The binder covered a largely helical surface of large ribosomal subunit protein uL23 from TACK group archaea, where the N-terminal segment lies beside the ends of two later helices and charged side chains border hydrophobic ones.

Target sequence: MRPEDAIRVIKRPLVTEKTYDPIEKQNKITFIVKEKANKKQIADAIETLYEVEVQSVNTARTVYGKKAYVKLAPASSAADLGSRLGLV

The starting binder was a 120-residue nanobody: QLQLVETGGGLVKPGGSLRLSCVVSGFTGVQIWNAWVRQAPGKELEWVSDIGIRRGRIYYADSVKGRFTISTDNAKNTLYLQMSSLKPEDTAVYYCARLVIDLGLPYYYWGQGTQVTVSS

Predicted starting complex, target first:
Amino acid sequence: MRPEDAIRVIKRPLVTEKTYDPIEKQNKITFIVKEKANKKQIADAIETLYEVEVQSVNTARTVYGKKAYVKLAPASSAADLGSRLGLV
Amino acid sequence: QLQLVETGGGLVKPGGSLRLSCVVSGFTGVQIWNAWVRQAPGKELEWVSDIGIRRGRIYYADSVKGRFTISTDNAKNTLYLQMSSLKPEDTAVYYCARLVIDLGLPYYYWGQGTQVTVSS
Repeated sequence: MRPEDAIRVIKRPLVTEKTYDPIEKQNKITFIVKEKANKKQIADAIETLYEVEVQSVNTARTVYGKKAYVKLAPASSAADLGSRLGLV
Repeated sequence: QLQLVETGGGLVKPGGSLRLSCVVSGFTGVQIWNAWVRQAPGKELEWVSDIGIRRGRIYYADSVKGRFTISTDNAKNTLYLQMSSLKPEDTAVYYCARLVIDLGLPYYYWGQGTQVTVSS
């Protein structure tokens, strides 16, 4: 996936009281994503943009749009990525 | 703040070659991708090529595959586009761009462009 396509899939990170602790404790970062994006597209986009390895993606529809809960593989650190992105 | 400066444009005959350079200076956010984009007279912007900063993954537009080569020199913080077998259709202003993540959001920083003219 090209980086230009990846930025259309991943709209923005989401940091709330409930998404903050999982970064450190569960190796997970939460994003708002394109409504029609499937889990594979979300994983590919995150791996492209941030050059990390994704273990799994779970999604939910919310009032904010579609959330993606992105768990990174052990070789990647959500805490490091969150710090690089200015989230923590 | 990030600044990008393109050089190496000029007039070249069909079948010729040019190498474009883009020197990047300054610091902002997390820099993740480089791109070349061009705009021919009277046309919209056309993406040409990408190269990833961390892993060096490369993409080319079909219109330039096999003729253009994107590369970087990290020691000089410089992006290159080697253009070969140039055609009149390659005539455009060429821009370099860098994709940066700042506060979790993607931004492109652009150079001012360098003119490439392919003509007899």

All structures and all changes in binding described here were computed rather than measured. Residues are numbered sequentially along each chain, not by an antibody convention. Substitutions were always in the binder, and each round began from the parent, the best design so far.

Round 1 introduced Ile53→Pro in CDR2, where the isoleucine only grazed target Glu51. Predicted affinity fell sharply, and the variant could not be placed reliably on the target. Proline lacks an amide hydrogen and restricts the backbone, so it may have distorted the loop.

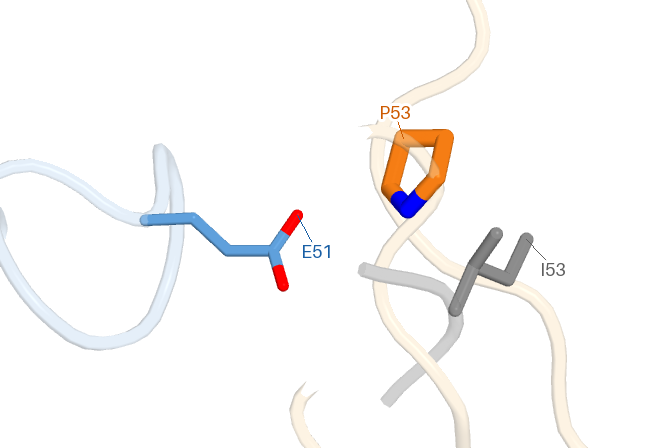
Ile53→Pro beside target Glu51, with the old side chain gray, the new one orange and the target residue blue. Throughout, dashed lines are the polar contacts of just the one model drawn; the description keeps to bonds found in a majority of the models.

Round 2 combined Ile53→Ala with Leu99→Ser and Gly104→Val in CDR3. Leu99 had rested against target Ile7, and Gly104 had shared a backbone hydrogen bond with target Leu85. The variant came out far behind in the prediction, with no dependable binding geometry. Lost hydrophobic contact or a strained loop could have been responsible.

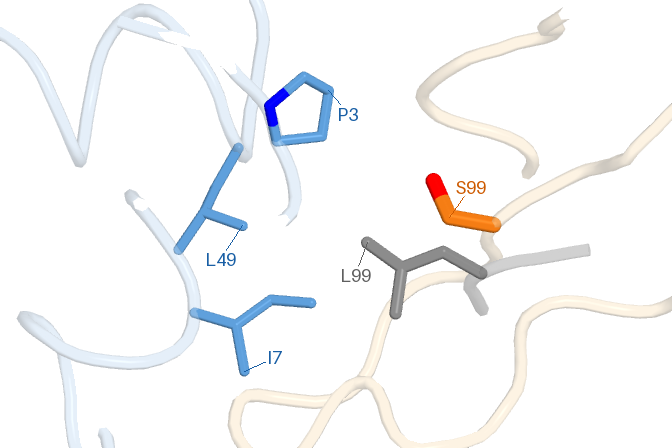
Leu99→Ser near target Pro3, Ile7 and Leu49.

Round 3 altered CDR3 through Leu99→Tyr, Ile101→Arg and Tyr108→Trp. Leu99 had touched target Ile7, Ile101 had lain against target Tyr50 and Leu85, and Tyr108 had hydrogen-bonded to target Glu4. A large fall in predicted affinity followed, and the complex became uncertain. Added bulk or charge may have suited this hydrophobic patch poorly.

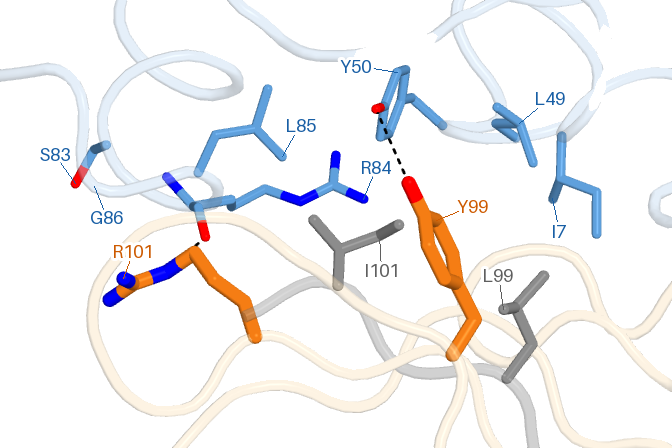
Ile101→Arg and Leu99→Tyr near target Ile7, Leu49, Tyr50, Arg84 and Leu85.

Round 4 made Arg55→Ile, Tyr59→Asp and Leu105→Trp. In CDR2, the Arg55 backbone had bonded to target Glu51, while Tyr59 had covered target Met1, Arg2 and Pro3 and hydrogen-bonded to the Met1 backbone. Leu105 in CDR3 had only brushed target Lys11 and Arg12. The prediction put this variant far behind, without a reliable pose. Losing the aromatic cover was a plausible cause, though it was not isolated.

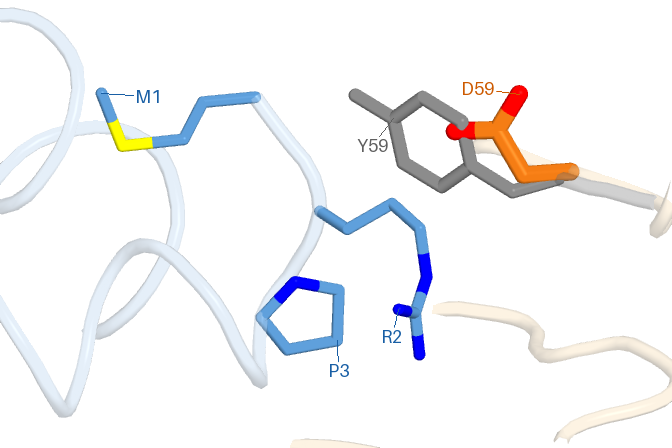
Tyr59→Asp, overlaid on the parent's pose, with target Met1, Arg2 and Pro3.

Round 5 paired Trp33→Gln in CDR1 with Arg55→His, beside target Glu51. Trp33 had pressed against target Pro3 and Thr48 and hydrogen-bonded to the Thr48 backbone. Predicted affinity dropped steeply, and no contacts could be trusted. Glutamine can donate a hydrogen bond but offers no broad ring, which may have contributed.

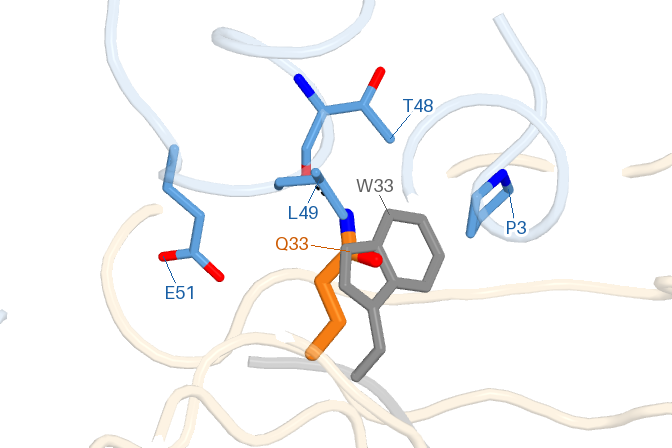
Trp33→Gln with target Pro3, Thr48, Leu49 and Glu51.

Round 6 tested Asp50→Leu alone. This CDR2 aspartate had formed a salt bridge with target Arg2 and touched target Pro3. The variant finished far behind in the prediction and had no settled position. Leucine is similar in size but uncharged, suggesting that the charge pair mattered.

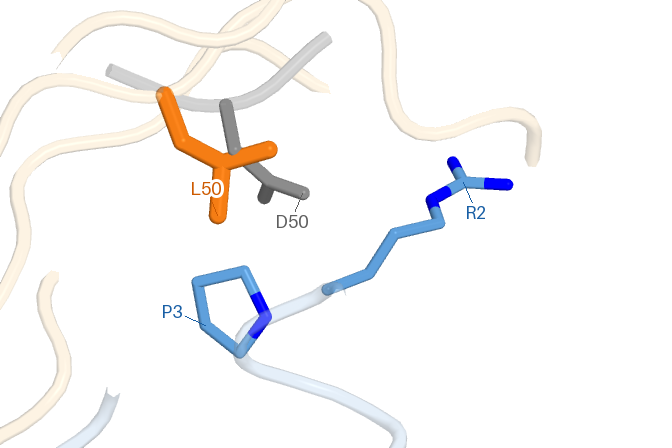
Asp50→Leu beside target Arg2 and Pro3.

Round 7 brought Trp33→Tyr, at the contact with target Pro3 and Thr48, together with Leu103→Trp, at a CDR3 position that scarcely reached target Leu85. Predicted affinity fell a long way, leaving the pose in doubt. Either the smaller ring at 33 or the larger one at 103 might have spoiled the fit.

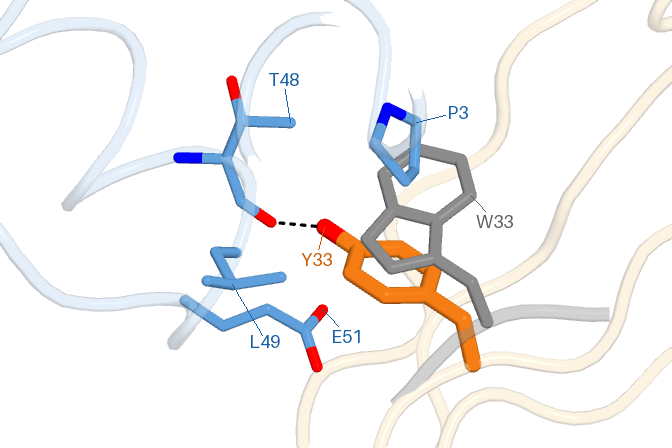
Trp33→Tyr with target Pro3, Thr48, Leu49 and Glu51.

Round 8 changed only the ring lying on target Pro3 and Thr48, through Trp33→His. The variant came out behind in the prediction. His33 hydrogen-bonded to the backbone of target Thr48 and Leu49 and leaned on Leu49, but left Pro3. Binder Trp47 shifted from target Arg2 to Glu4, and although CDR2 gained other contacts, the Asp50 salt bridge and the Tyr59 hydrogen bond disappeared. The full indole therefore seemed to help seat the binder against the target's N-terminus.

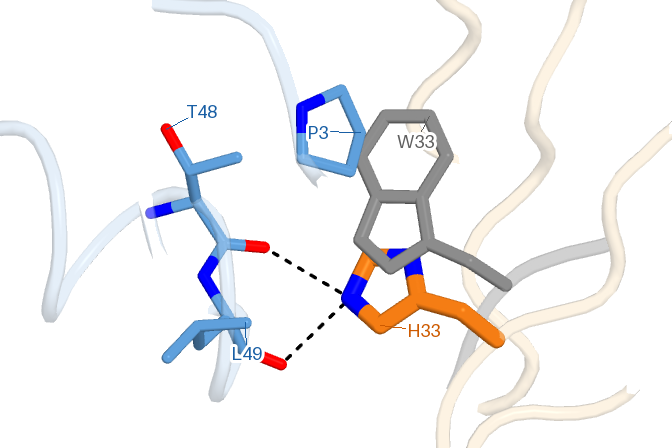
Trp33→His with target Pro3, Thr48 and Leu49.

Round 9 joined Ile32→Leu and Trp33→Ile in CDR1. Ile32 had contacted target Leu49, next to the tryptophan's site on Pro3 and Thr48. The pair came out far behind in the prediction, with no convincing complex. Given the other replacements at 33, loss of the indole was the likelier cause.

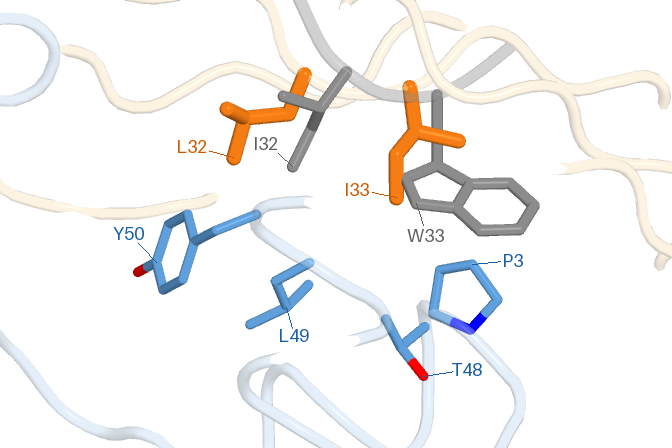
Trp33→Ile and Ile32→Leu near target Pro3, Thr48, Leu49 and Tyr50.

Round 10 combined Ile32→Leu with Ile101→Tyr, replacing one isoleucine on target Leu49 and another on target Tyr50 and Leu85. Predicted affinity rose, and this variant replaced the starting design as the parent. Leu32 touched both Leu49 and Tyr50 of the target, Tyr101 spanned target Pro13 and Leu85, and Trp33 gained contact with target Glu51. Together the substitutions probably covered the hydrophobic patch more fully.

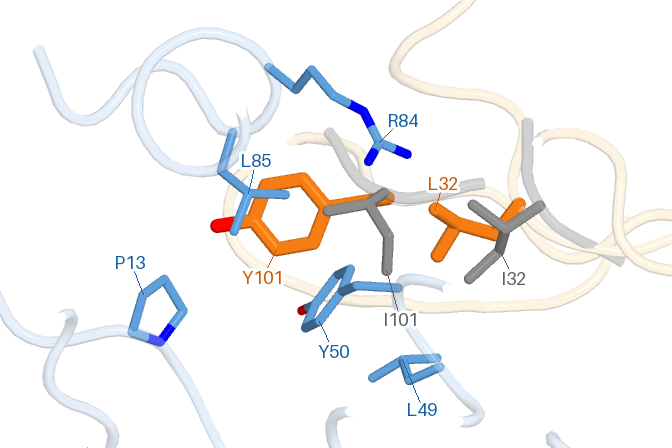
Ile32→Leu and Ile101→Tyr with target Pro13, Leu49, Tyr50, Arg84 and Leu85.

Round 11 made Arg54→Val and Tyr101→Leu. In CDR2, Arg54 had a backbone hydrogen bond to target Glu51, a salt bridge with target Asp80, and contacts with target Glu51 and the like-charged Arg84. Tyr101 had covered target Pro13 and Leu85. Predicted affinity was about unchanged, so the parent stayed. Val54 kept the Glu51 and Arg84 contacts and Arg57 gained a backbone bond to Glu51, but Leu101 only skimmed target Tyr50 and Leu85. Relief of repulsion may have offset the lost salt bridge and packing.

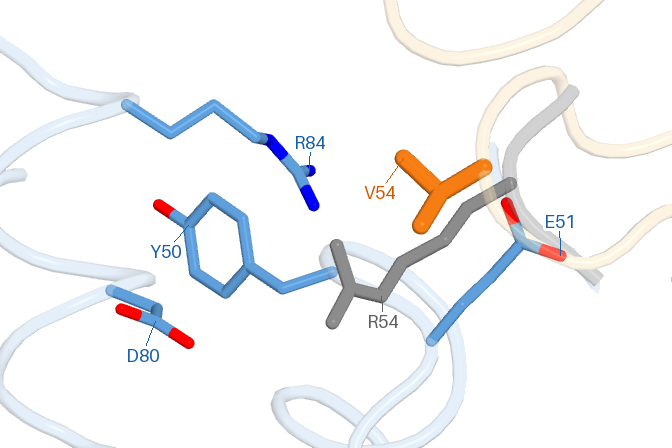
Arg54→Val with target Tyr50, Glu51, Asp80 and Arg84.

Round 12 tested Pro106→Tyr in CDR3, where proline had sat against target Ile7. The variant came out ahead in the prediction and became the parent. Tyr106 retained that contact, reached target Leu49 and Tyr50, and hydrogen-bonded to Tyr50, while the Arg57 backbone gained a bond to target Glu51. The ring apparently bridged two target helices, with its hydroxyl available for polar contact.

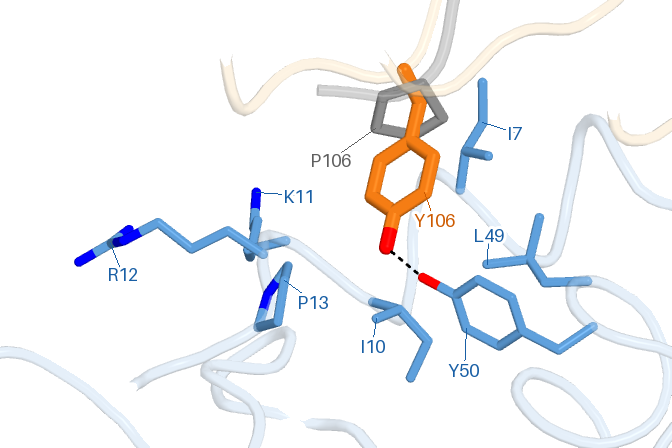
Pro106→Tyr with target Ile7, Ile10 through Pro13, Leu49 and Tyr50.

Round 13 introduced Ile53→Leu at a residue whose backbone now bonded to target Glu51. The prediction placed it about level with the parent, and it was not kept. Leu53 preserved the bond, although Arg54 lost one to the Glu51 backbone. A main-chain contact would be expected to tolerate this exchange.

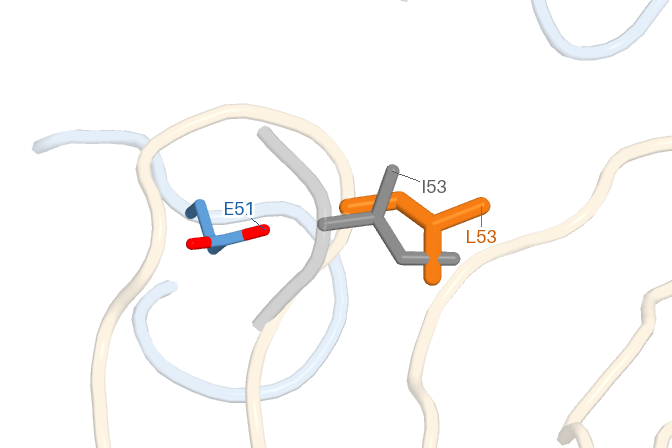
Ile53→Leu beside target Glu51.

Round 14 comprised Thr28→Gly in CDR1, Arg57→His in CDR2 and Leu103→Ser in CDR3. Only Arg57 had a persistent contact, its backbone bond to target Glu51. Predicted affinity rose, and all three were carried forward. His57 kept the bond and also lay against Glu51, while Gly28 and Ser103 made no lasting contact. The added packing may have helped, but indirect effects of the other two could not be excluded.

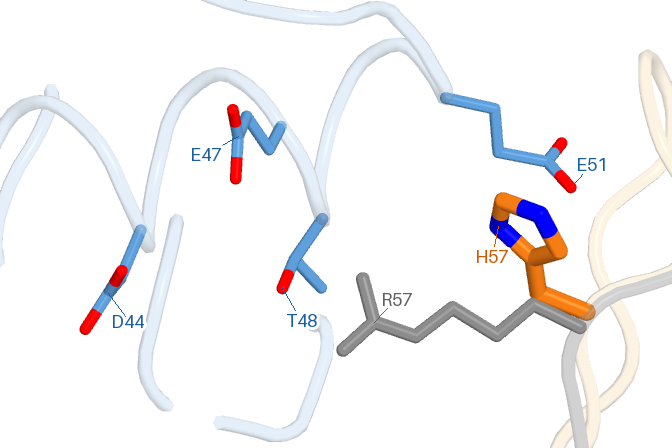
Arg57→His with target Asp44, Glu47, Thr48 and Glu51.

Round 15 made Arg54→Leu, Gly56→Leu and Tyr101→Met. Both CDR2 residues had bonded to target Glu51 through their backbones, with Arg54 near target Arg84, and Tyr101 had rested on target Pro13 and Leu85. Predicted affinity hardly moved, and the parent was retained. The leucines kept those backbone bonds, and Met101 touched the tyrosine's partners. Elsewhere, Tyr106 traded packing on target Tyr50 for a bond to the target Ile10 backbone. Gains and losses appeared to balance.

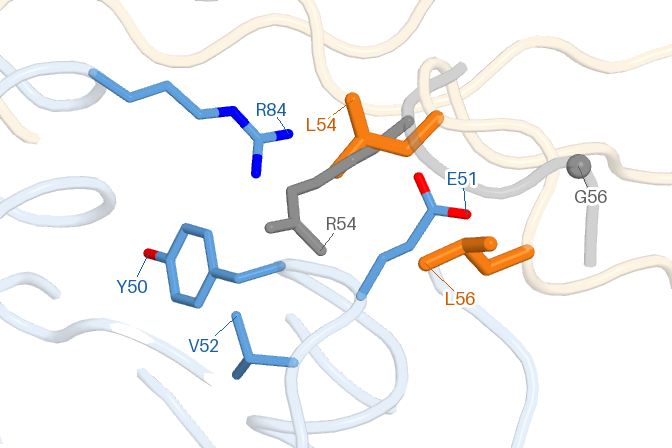
Arg54→Leu and Gly56→Leu with target Tyr50, Glu51, Val52 and Arg84.

Round 16 combined Ile53→Ala and Arg54→Ile, both at target Glu51, with Tyr101→Ile, over target Pro13 and Leu85. The variant drew roughly even in the prediction and was not adopted. Both CDR2 backbones still bonded to Glu51, Ile54 touched target Tyr50, Glu51 and Arg84, and Tyr108 engaged target Glu4 and Ile7. However, Ile101 kept only Pro13, and Tyr59 lost target Met1 and Arg2, which perhaps cancelled the gains.

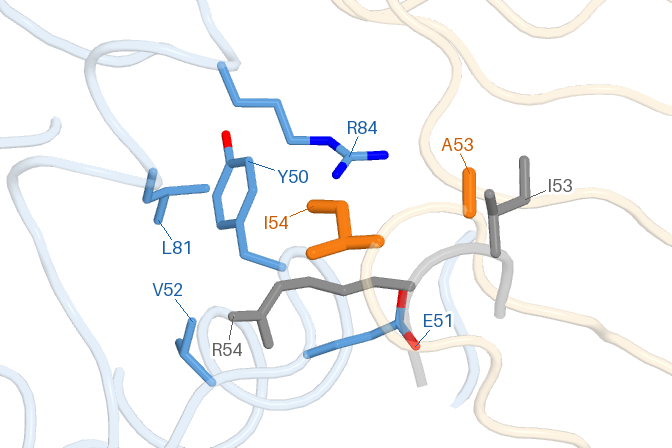
Arg54→Ile and Ile53→Ala with target Tyr50, Glu51, Val52, Leu81 and Arg84.

The best design was that of round 14, far ahead of the start in the prediction. It carried Thr28→Gly, Ile32→Leu, Arg57→His, Ile101→Tyr, Leu103→Ser and Pro106→Tyr, and its interface was modelled with confidence.

Final sequence: QLQLVETGGGLVKPGGSLRLSCVVSGFGGVQLWNAWVRQAPGKELEWVSDIGIRRGHIYYADSVKGRFTISTDNAKNTLYLQMSSLKPEDTAVYYCARLVYDSGLYYYYWGQGTQVTVSS

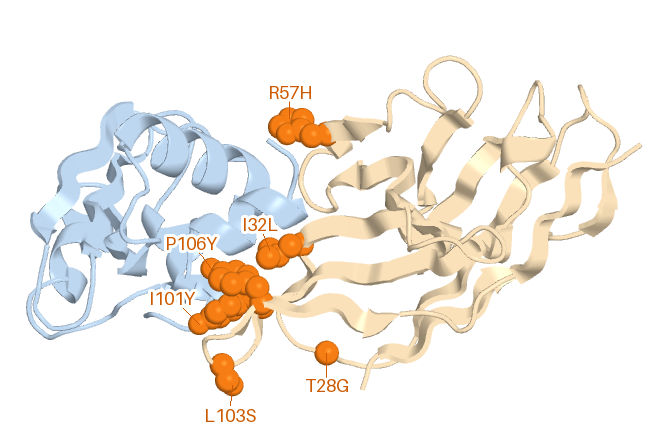
The final complex, with the target pale blue, the binder pale orange and side chains differing from the start as orange spheres.

Overall, the predictions favored a binder that held the target's N-terminus with tryptophan at 33, a carboxylate at 50 facing target Arg2 and, less certainly, tyrosine at 59. Over the hydrophobic patch of target Ile7, Pro13, Leu49, Tyr50 and Leu85, they favored tyrosine at 106, the only gain traced to a single substitution, alongside leucines at 32 and 99 and tyrosine at 101. Other sizeable nonpolar residues at 101 were tolerated in combination with CDR2 changes. Target Glu51 was held mainly by the backbone of binder residues 53 to 57, which accepted several different side chains. The predictions disfavored proline at 53, replacement of Trp33 and loss of the charge at 50. Arginine at 101, aspartate at 59, valine at 104 and changes at 99 were also suspect, although each was seen only together with other substitutions.